Fitting a helical minibinder to bacterial AttT

How does a helix grip a surface that offers so few greasy side chains? The site on AttT, a bacterial protein, combined a loop of glycines and glutamines, rich in backbone polar groups, with positively charged residues and scattered hydrophobic patches. A binder had to cover those patches without burying polar groups unpaired.

The target sequence: MRNYKVVENKIPLKTYQNLRIDCGLSSKTDKASEIGLKNSIHSMMIEFENKIIGMGRIVGDGGCFCQIVDICILPQHQGQGLGKVIMKNLSDFINMNLPESCYVSLIADGDASFLYEKFGFKDTMPESKGMYLKKQK

The starting 87-residue minibinder: GLEELKAQQREAIQGFKELKAIVEELKAKGNNEEIEDMLFDLDDGIRVNEKSAKNGTEALLAAAVPLAIPFVAAMRQEIAEYIERNQ

Folding the sequences together gives this model.
């Protein structure tokens, strides 16, 4: 990887919030971000020329149910093989640190499912559906 | 301007496609994990650049095209080194 570096530190609050917005994801409040980042099981970032340009996180109970969240890469840095770098890092953590029978899920946005399928993720349909609720207040 | 960025992006897409054709020929002679990784990266480069060619703003293209061009060059070198190692 040219000039790209993986960093496995806790994601700073402002970095997290800026990446979500700049990658086209919904914003999170300061309170939600502080709680979420503190409770991550694993987090990683990609650095390019001293700027953070991508991230990934794993959340959950660390035993029975976990979820990959917040995979994003700044649009100008997409198409550089970085999605594979993120997924390799997260997959390695899962294989080394989560016990047998742990259910690891994610929600694939747009046409990104081909990336996740490369790492063994499968569609839950038709047996199950993903469902969501967004807390407003 | 925008038309020059689009022309450069079309060149990058063409570069990725030419390299993909070369790696597909290597795959036909003997597939392995390294070949699959190269094809994945080439497909990713094609997909992203074709999407932004269709839908990208000038600001996005101005930031992304300068990164895509050296990536094509890097992939070309990687493939050439693979061929040399496996001759």
């Amino acid at each position: 990887m040219r000039n790209y570096k993986v960093v496995e530190n806790k994601i700073p609050l402002k970095t997290y919030q800026n990446l979500r917005i700049d990658c086209g994801l919904s914003s999170k409040t300061d309170k939600a971000s502080e709680i979420g980042l503190k409770n991550s099981i694993h987090s990683m970032m990609i650095e390019f020329e001293n700027k953070i340009i991508g991230m990934g996180r794993i959340v959950g109970d660390g035993g029975c149910f976990c979820q990959i969240v917040d995979i994003c890469i700044l649009p100008q840095h997409q198409g550089q093989g970085l999605g594979k770098v993120i997924m390799k890092n997260l997959s390695d953590f899962i294989n080394m640190n989560l016990p047998e029978s742990c259910y690891v899920s994610l929600i694939a946005d747009g046409d990104a499912s081909f990336l996740y399928e490369k790492f063994g993720f499968k569609d839950t349909m038709p047996e199950s559906k993903g469902m969501y609720l967004k807390k407003q207040k | 301007g925008l038309e020059e960025l689009k022309a450069q992006q079309r060149e990058a897409i063409q570069g990725f496609k030419e390299l993909k054709a070369i790696v597909e020929e290597l795959k036909a002679k003997g597939n392995n994990e390294e070949i699959e990784d190269m094809l994945f990266d080439l497909d990713d480069g094609i997909r992203v650049n074709e999407k932004s060619a269709k839908n990208g703003t000038e600001a996005l293209l101005a930031a992304a095209v300068p990164l895509a061009i050296p990536f094509v060059a890097a992939m070309r070198q990687e493939i050439a080194e693979y061929i040399e190692r496996n001759q």

All structures and binding effects described here came from a prediction model, and none from laboratory measurement. Every mutation was in the binder, which met the target with its second and third helices. Each mutant was built from, and compared with, the best design so far, called the parent.

1. The first mutant had isoleucine in place of Leu60, a third-helix residue resting against the target's Pro75 and Gln76. It was predicted to bind worse. Isoleucine lost Pro75 and only grazed Gln76, suggesting that a side chain branched nearer the backbone could not cover the same surface.

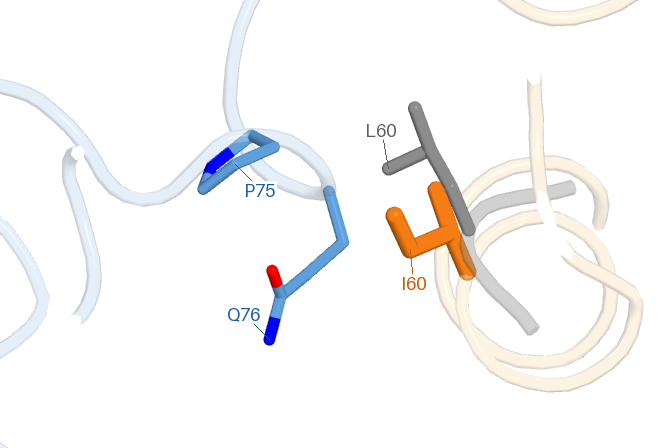
Isoleucine in place of Leu60 beside target Pro75 and Gln76, with the old side chain gray, the new one orange and target residues blue. Here and below, any dashes link polar atoms that lie close in one sampled model; the discussion ignores those that don't recur across predictions.

2. Isoleucine in place of Leu60 was combined with lysine in place of Arg47 and tyrosine in place of Ala74. On the target, Arg47 had paired with Asp111 and touched Phe114, while Ala74 had met Arg2. Computed binding went down sharply. Lysine kept Phe114 but lost the salt bridge, tyrosine shifted to Met1, and isoleucine again fell short. Any of these could have contributed.

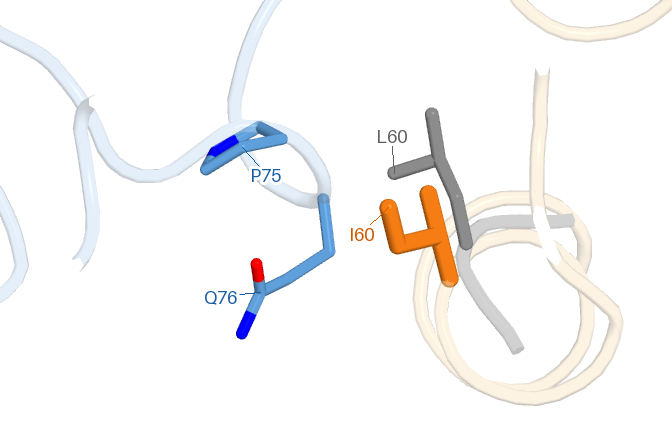
Isoleucine in place of Leu60, with target Pro75 and Gln76.

3. Next came asparagine in place of Ala64, threonine in place of Leu67 and glutamate in place of Ala74. The alanines had touched target Gln76 and Arg2, respectively, and Leu67 had lain against target Phe48, Gln76 and His77. Predicted affinity decreased greatly. Glutamate formed a salt bridge with Arg2, but asparagine and threonine made only faint contact. Losing leucine's hydrophobic cover was one plausible cause.

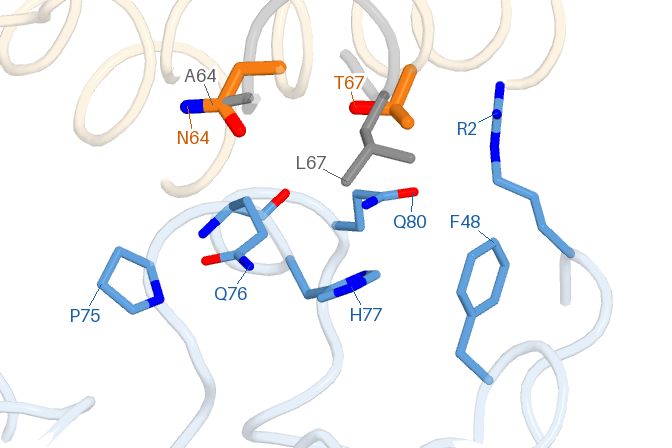
Threonine in place of Leu67 and asparagine in place of Ala64, near target Phe48, Gln76, His77 and Gln80.

4. This mutant carried asparagine in place of Phe40, glycine in place of Leu60 and leucine in place of Phe71. Phe40 had nestled among target Lys84, Phe114, Leu115 and Lys118, Leu60 against Pro75 and Gln76, and Phe71 over Gly79 and Gln80. The predicted effect was strongly negative. The model could not place the binder reliably, perhaps because so much nonpolar surface disappeared at once.

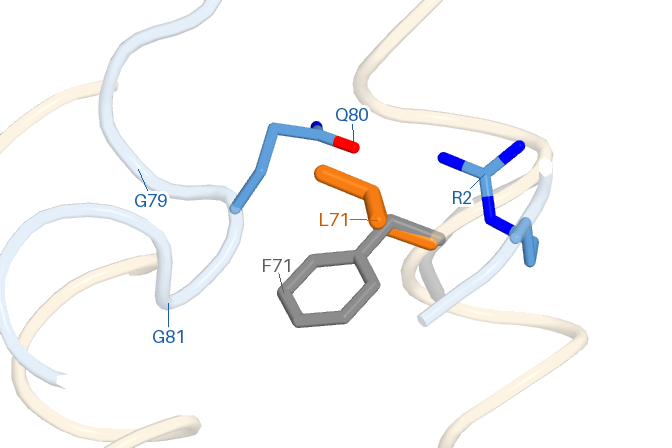
Leucine in place of Phe71, overlaid on the earlier design's pose, near target Arg2, Gly79, Gln80 and Gly81.

5. Tyrosine in place of Asp37, which had paired with target Lys84, came with serine in place of Leu60 and phenylalanine in place of Ala63, both neighbors of target Gln76. The mutant was predicted to bind far worse. Its position on the target was too uncertain for contacts to explain why.

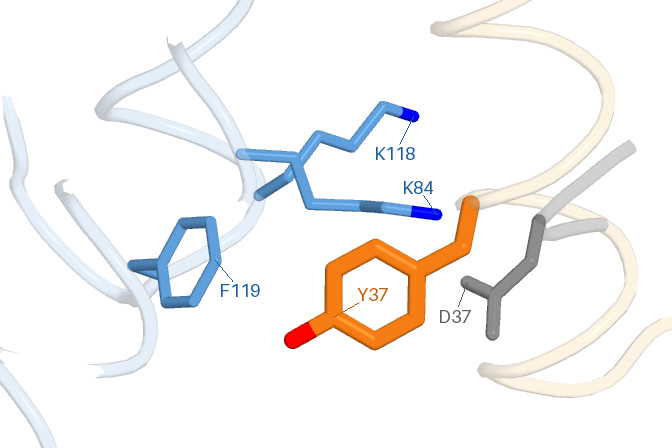
Tyrosine in place of Asp37, with target Lys84, Lys118 and Phe119.

6. On the second helix, threonine went in place of Val48, which had touched target Gln78 and Gly79. This was predicted to be tolerated, with essentially no change, and the parent stayed. The similarly shaped threonine kept those contacts and hydrogen-bonded to Gly79's backbone, while binder Asp44 engaged target Gly79 and Gly81. The new bonds may merely have repaid the cost of displacing water.

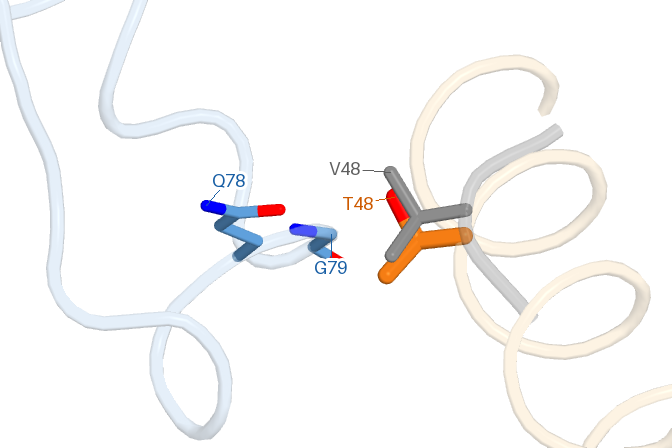
Threonine in place of Val48, beside target Gln78 and Gly79.

7. Tyrosine was then tried in place of Val48, at the same spot beside target Gln78 and Gly79. Predicted affinity increased, and this mutant became the parent. Tyrosine retained both contacts and hydrogen-bonded to the backbone of target Pro75. Binder Asp44 engaged the loop too, but it had done so with threonine, so tyrosine's longer reach was the likelier explanation.

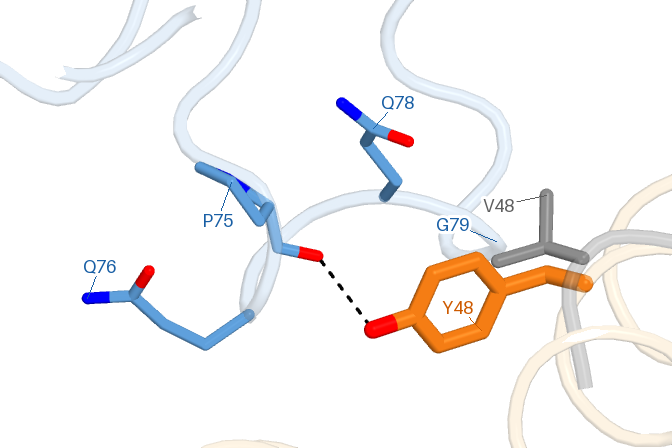
Tyrosine in place of Val48, with target Pro75, Gln76, Gln78 and Gly79.

8. Glutamine in place of Tyr48 exchanged the ring that spanned target Pro75, Gln78 and Gly79 for a flexible amide. Computed binding went down steeply. Glutamine still touched Gln78 and Gly79 but missed Pro75's backbone, although binder Arg47 regained its salt bridge with target Asp111. Hydrogen bonding apparently depended on a rigid ring to position the donor.

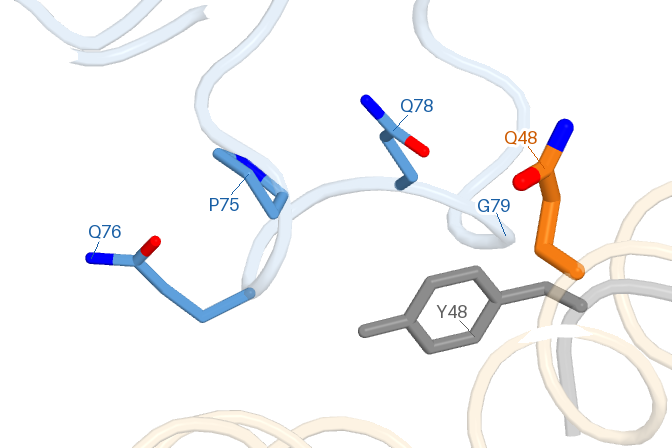
Glutamine in place of Tyr48, with target Pro75, Gln76, Gln78 and Gly79.

9. Glutamine was also put in place of Phe40, the ring among target Lys84, Phe114, Leu115 and Lys118. The mutation was predicted to be damaging. Glutamine touched only the lysines, and binder Asp37 and Arg47 lost contacts with target Lys118 and Phe114, respectively. The hydrophobic part of this patch probably needed a broader, less polar partner.

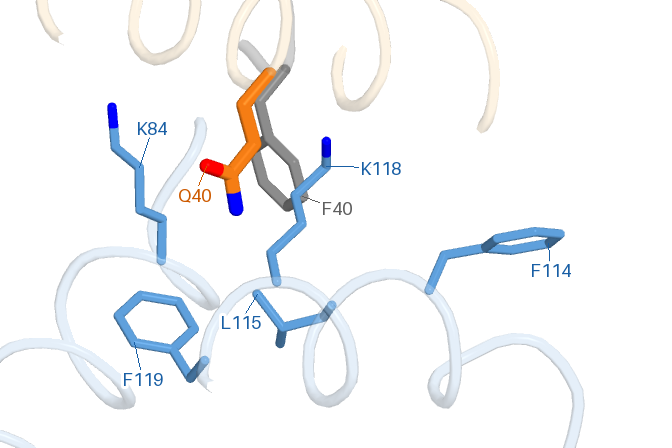
Glutamine in place of Phe40, among target Lys84, Phe114, Leu115 and Lys118.

10. Tyrosine in place of Phe40, in that same patch, accompanied serines in place of Ala64 and Ala74, which had touched target Gln76 and Arg2. The combination was predicted to be advantageous, and all three mutations passed into the new parent. Tyr40 kept the lysines and Leu115 while trading Phe114 for Gly81. Ser64 still met Gln76, and Ser74 only brushed Arg2. Binder Asp37 gained a salt bridge with target Lys88, and Tyr48 settled against target Pro75. The fit seemed closer, but no single mutation could be credited.

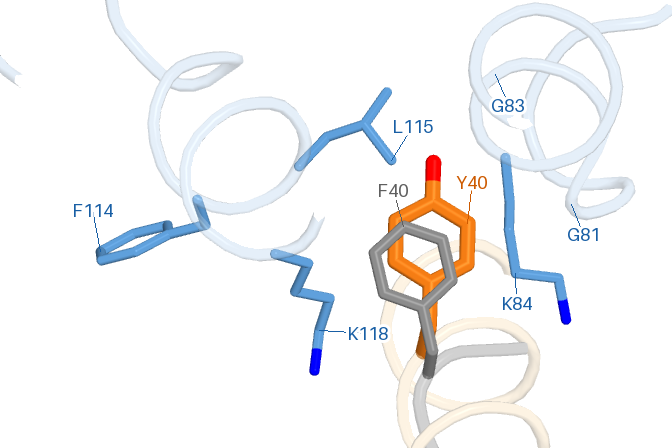
Tyrosine in place of Phe40, near target Gly81, Lys84, Phe114, Leu115 and Lys118.

11. Aspartate went in place of Tyr48, which now both touched and hydrogen-bonded to target Pro75. The predicted effect was negative. Aspartate reached only Gln78 and Gly79, and binder Asp37 lost its pairing with target Lys88. A short carboxylate could neither donate a hydrogen bond to a backbone carbonyl nor, it seemed, cover the proline.

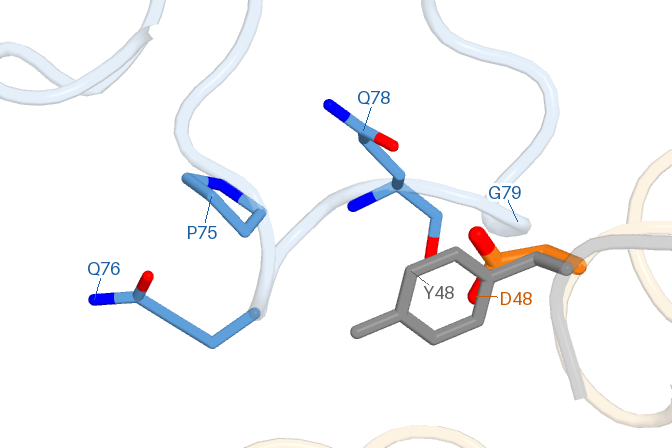
Aspartate in place of Tyr48, with target Pro75, Gln76, Gln78 and Gly79.

12. Glutamate in place of Asp37 lengthened an acid that touched target Lys84 and paired with Lys88. Computed binding stayed about level, and aspartate was retained. Glutamate reproduced those contacts, including the backbone hydrogen bond to Lys84, presumably because flexible lysines could accommodate either length.

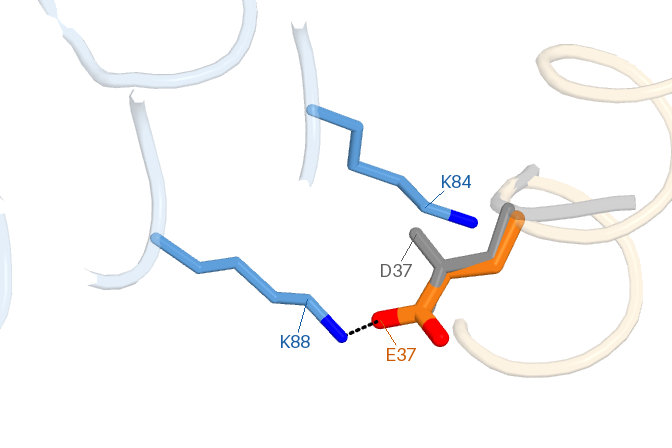
Glutamate in place of Asp37, beside target Lys84 and Lys88.

13. This mutant had serine in place of Asp44, phenylalanine in place of Leu60 and tyrosine in place of Phe71. On the target, Asp44 had hydrogen-bonded to the backbone of Gln80 and Gly81, Leu60 had met Pro75 and Gln76, and Phe71 had covered Arg2, Gly79 and Gln80. Predicted affinity decreased substantially. Both new rings preserved the old contacts, but serine lost the hydrogen bonds, and binder Asp37 lost its bonds to the lysines. Serine was the natural suspect, though it was never tested alone.

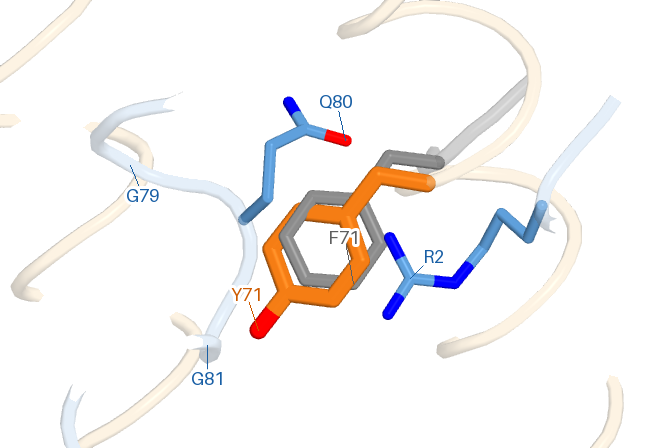
Tyrosine in place of Phe71, with target Arg2, Gly79, Gln80 and Gly81.

14. Glutamine alone went in place of Phe71, the ring over target Arg2, Gly79 and Gln80. The mutant was predicted to bind much worse. Only the Gln80 contact survived there, and binder Asp37 parted from target Lys88. A flat ring probably suited the bare backbone of glycine better than a mobile polar chain did.

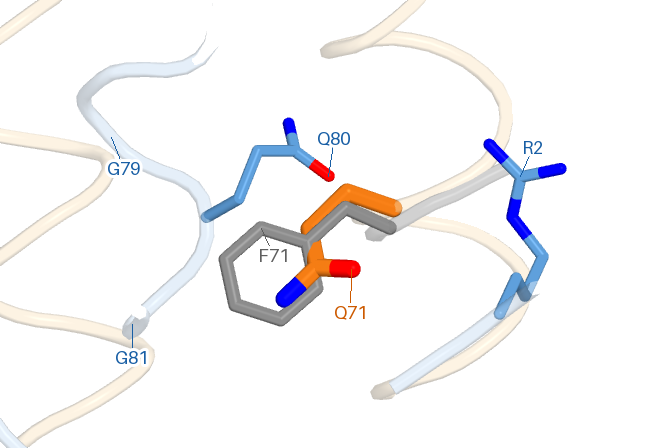
Glutamine in place of Phe71, with target Arg2, Gly79, Gln80 and Gly81.

15. Phenylalanine in place of Tyr40 and valine in place of Tyr48 restored the starting residues at the target's Leu115 patch and beside its Pro75. With them came glutamine in place of Lys29, a first-helix residue with no lasting target contact. Computed binding went down. Phenylalanine regained Phe114 but lost Gly81 and Lys118, and valine lost Pro75. This agreed with the earlier comparison at position 48 but left the contribution of position 40 unresolved.

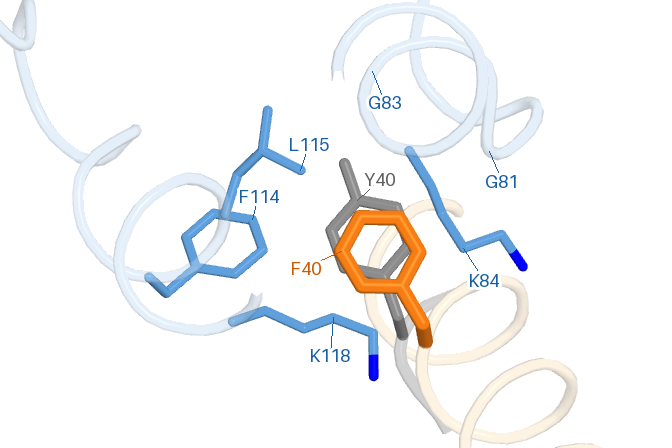
Phenylalanine in place of Tyr40, near target Gly81, Lys84, Phe114, Leu115 and Lys118.

16. Glutamate in place of Tyr40 joined valine in place of Asp41 and tyrosine in place of Phe71. Tyr40 had covered target Gly81, Leu115 and the flanking lysines, Asp41 had paired with Lys84, and Phe71 had lain over Arg2, Gly79 and Gln80. The set was predicted to be severely damaging. Glutamate paired with Lys84 but abandoned Leu115 and Gly81, and valine found no stable partner. Tyr71 added hydrogen bonds to the backbone of Gln80 and Gly81, while binder Asp44 lost its bond to Gln80. The new polar contacts apparently could not offset the losses.

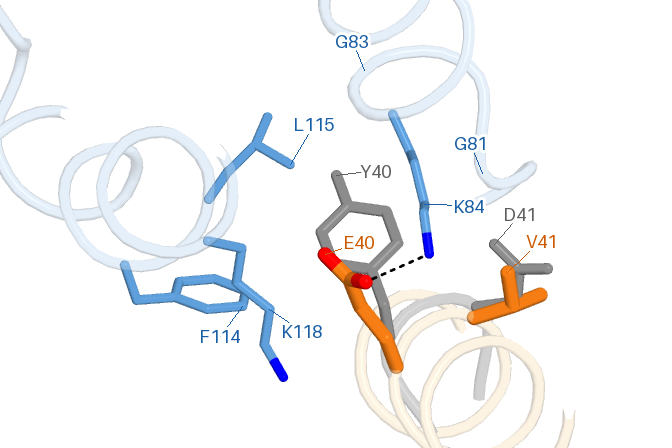
Glutamate in place of Tyr40 and valine in place of Asp41, near target Gly81, Lys84, Leu115 and Lys118.

17. Arginine in place of Tyr48, glutamate in place of Leu60 and aspartate in place of Ser64 put charges on residues that had surrounded target Pro75 and Gln76. The predicted effect was heavily negative. No dependable binding arrangement emerged, so the idea that this uncharged patch resisted buried charges remained a guess.

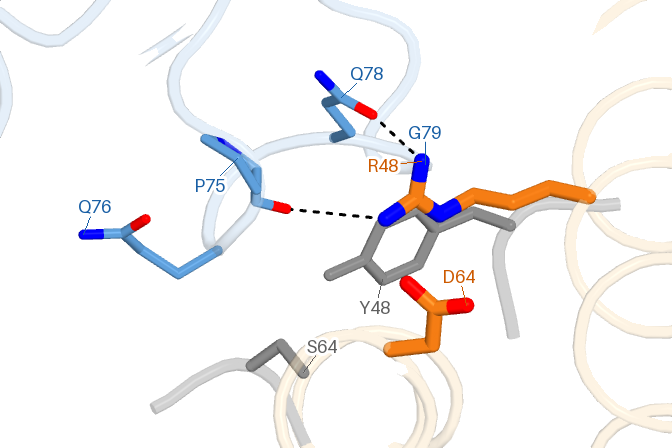
Arginine in place of Tyr48 and aspartate in place of Ser64, with target Pro75, Gln76, Gln78 and Gly79.

18. Glutamate went in place of Leu67, whose side chain lay against target Phe48 and His77 and whose backbone hydrogen-bonded to Gln80. Predicted affinity decreased sharply. The backbone bond persisted, but the side-chain contacts vanished. As the threonine mutant had hinted, this aromatic surface seemed to need a nonpolar partner.

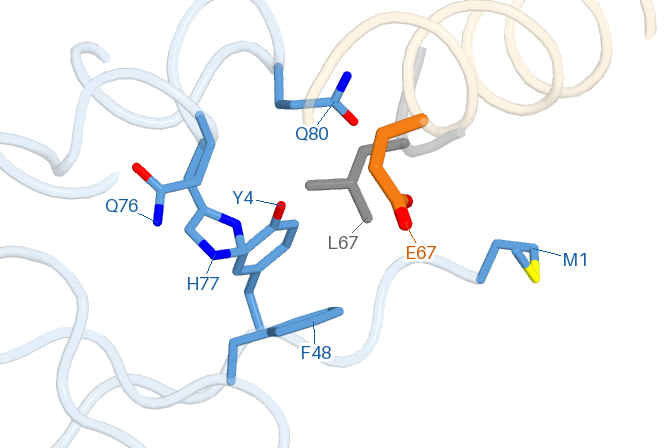
Glutamate in place of Leu67, near target Phe48, His77 and Gln80.

19. Proline in place of Glu36, isoleucine in place of Asp44 and arginine in place of Ser74 came together. Glu36 had paired with target Lys118, Asp44 had bonded to the loop backbone, and Ser74 had skimmed Arg2. The mutant was predicted to bind far worse. Proline lost the salt bridge and may have distorted the helix. Isoleucine touched target Gly79 and Phe114 but could not replace aspartate's hydrogen bonds. Arginine bonded to Gln80 yet brought positive charge close to Arg2. Their separate costs were unknown.

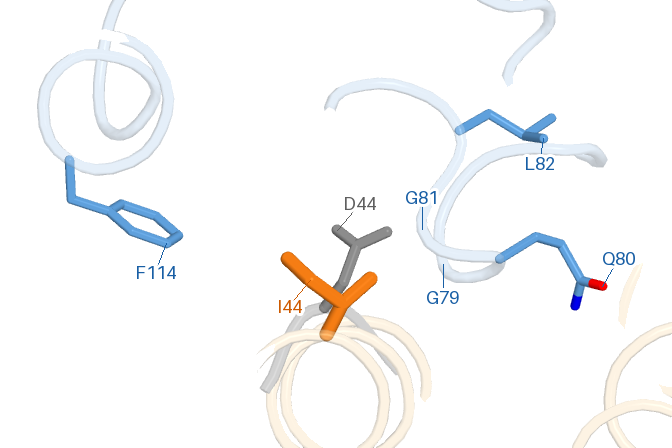
Isoleucine in place of Asp44, near target Gly79, Gln80, Gly81 and Phe114.

The best design overall was mutant 10, carrying Tyr40, Tyr48, Ser64 and Ser74. It was predicted to bind far better than the start, with a confidently modelled interface.

Its sequence: GLEELKAQQREAIQGFKELKAIVEELKAKGNNEEIEDMLYDLDDGIRYNEKSAKNGTEALLAASVPLAIPFVASMRQEIAEYIERNQ

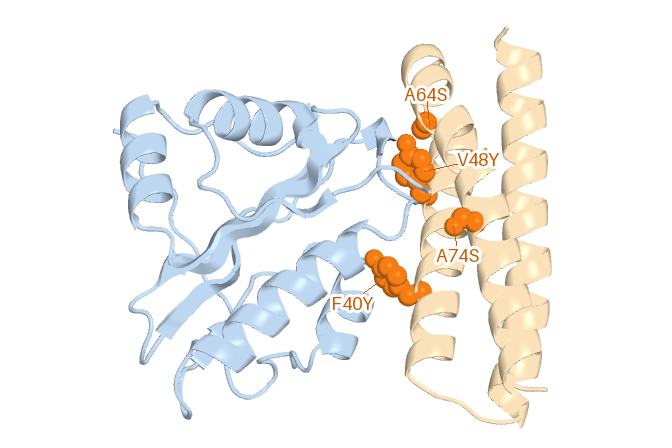
The final complex, with the target pale blue, the binder pale orange and side chains differing from the start as orange spheres.

What, then, did this target want? The predictions favored rings and leucines around its glycine-rich loop. Binder position 48 did best as tyrosine, reaching target Pro75. Position 40 favored an aromatic ring between target Lys84 and Lys118, over Leu115, and position 71 favored phenylalanine across Gly79 and Gln80. Leucine suited position 60, against target Pro75 and Gln76, and position 67, against target Phe48 and His77.

Acids supplied the modelled polar contacts: binder Glu36, Asp41 and either acid at 37 faced the target's lysines, while Asp44 held the loop backbone. The evidence for needing them, and for small residues at 63, 64 and 74, was weaker, since it came from combined mutations. The predictions most clearly disfavored trading the rings or Leu67 for flexible polar or charged side chains, and even isoleucine was a poor substitute for Leu60.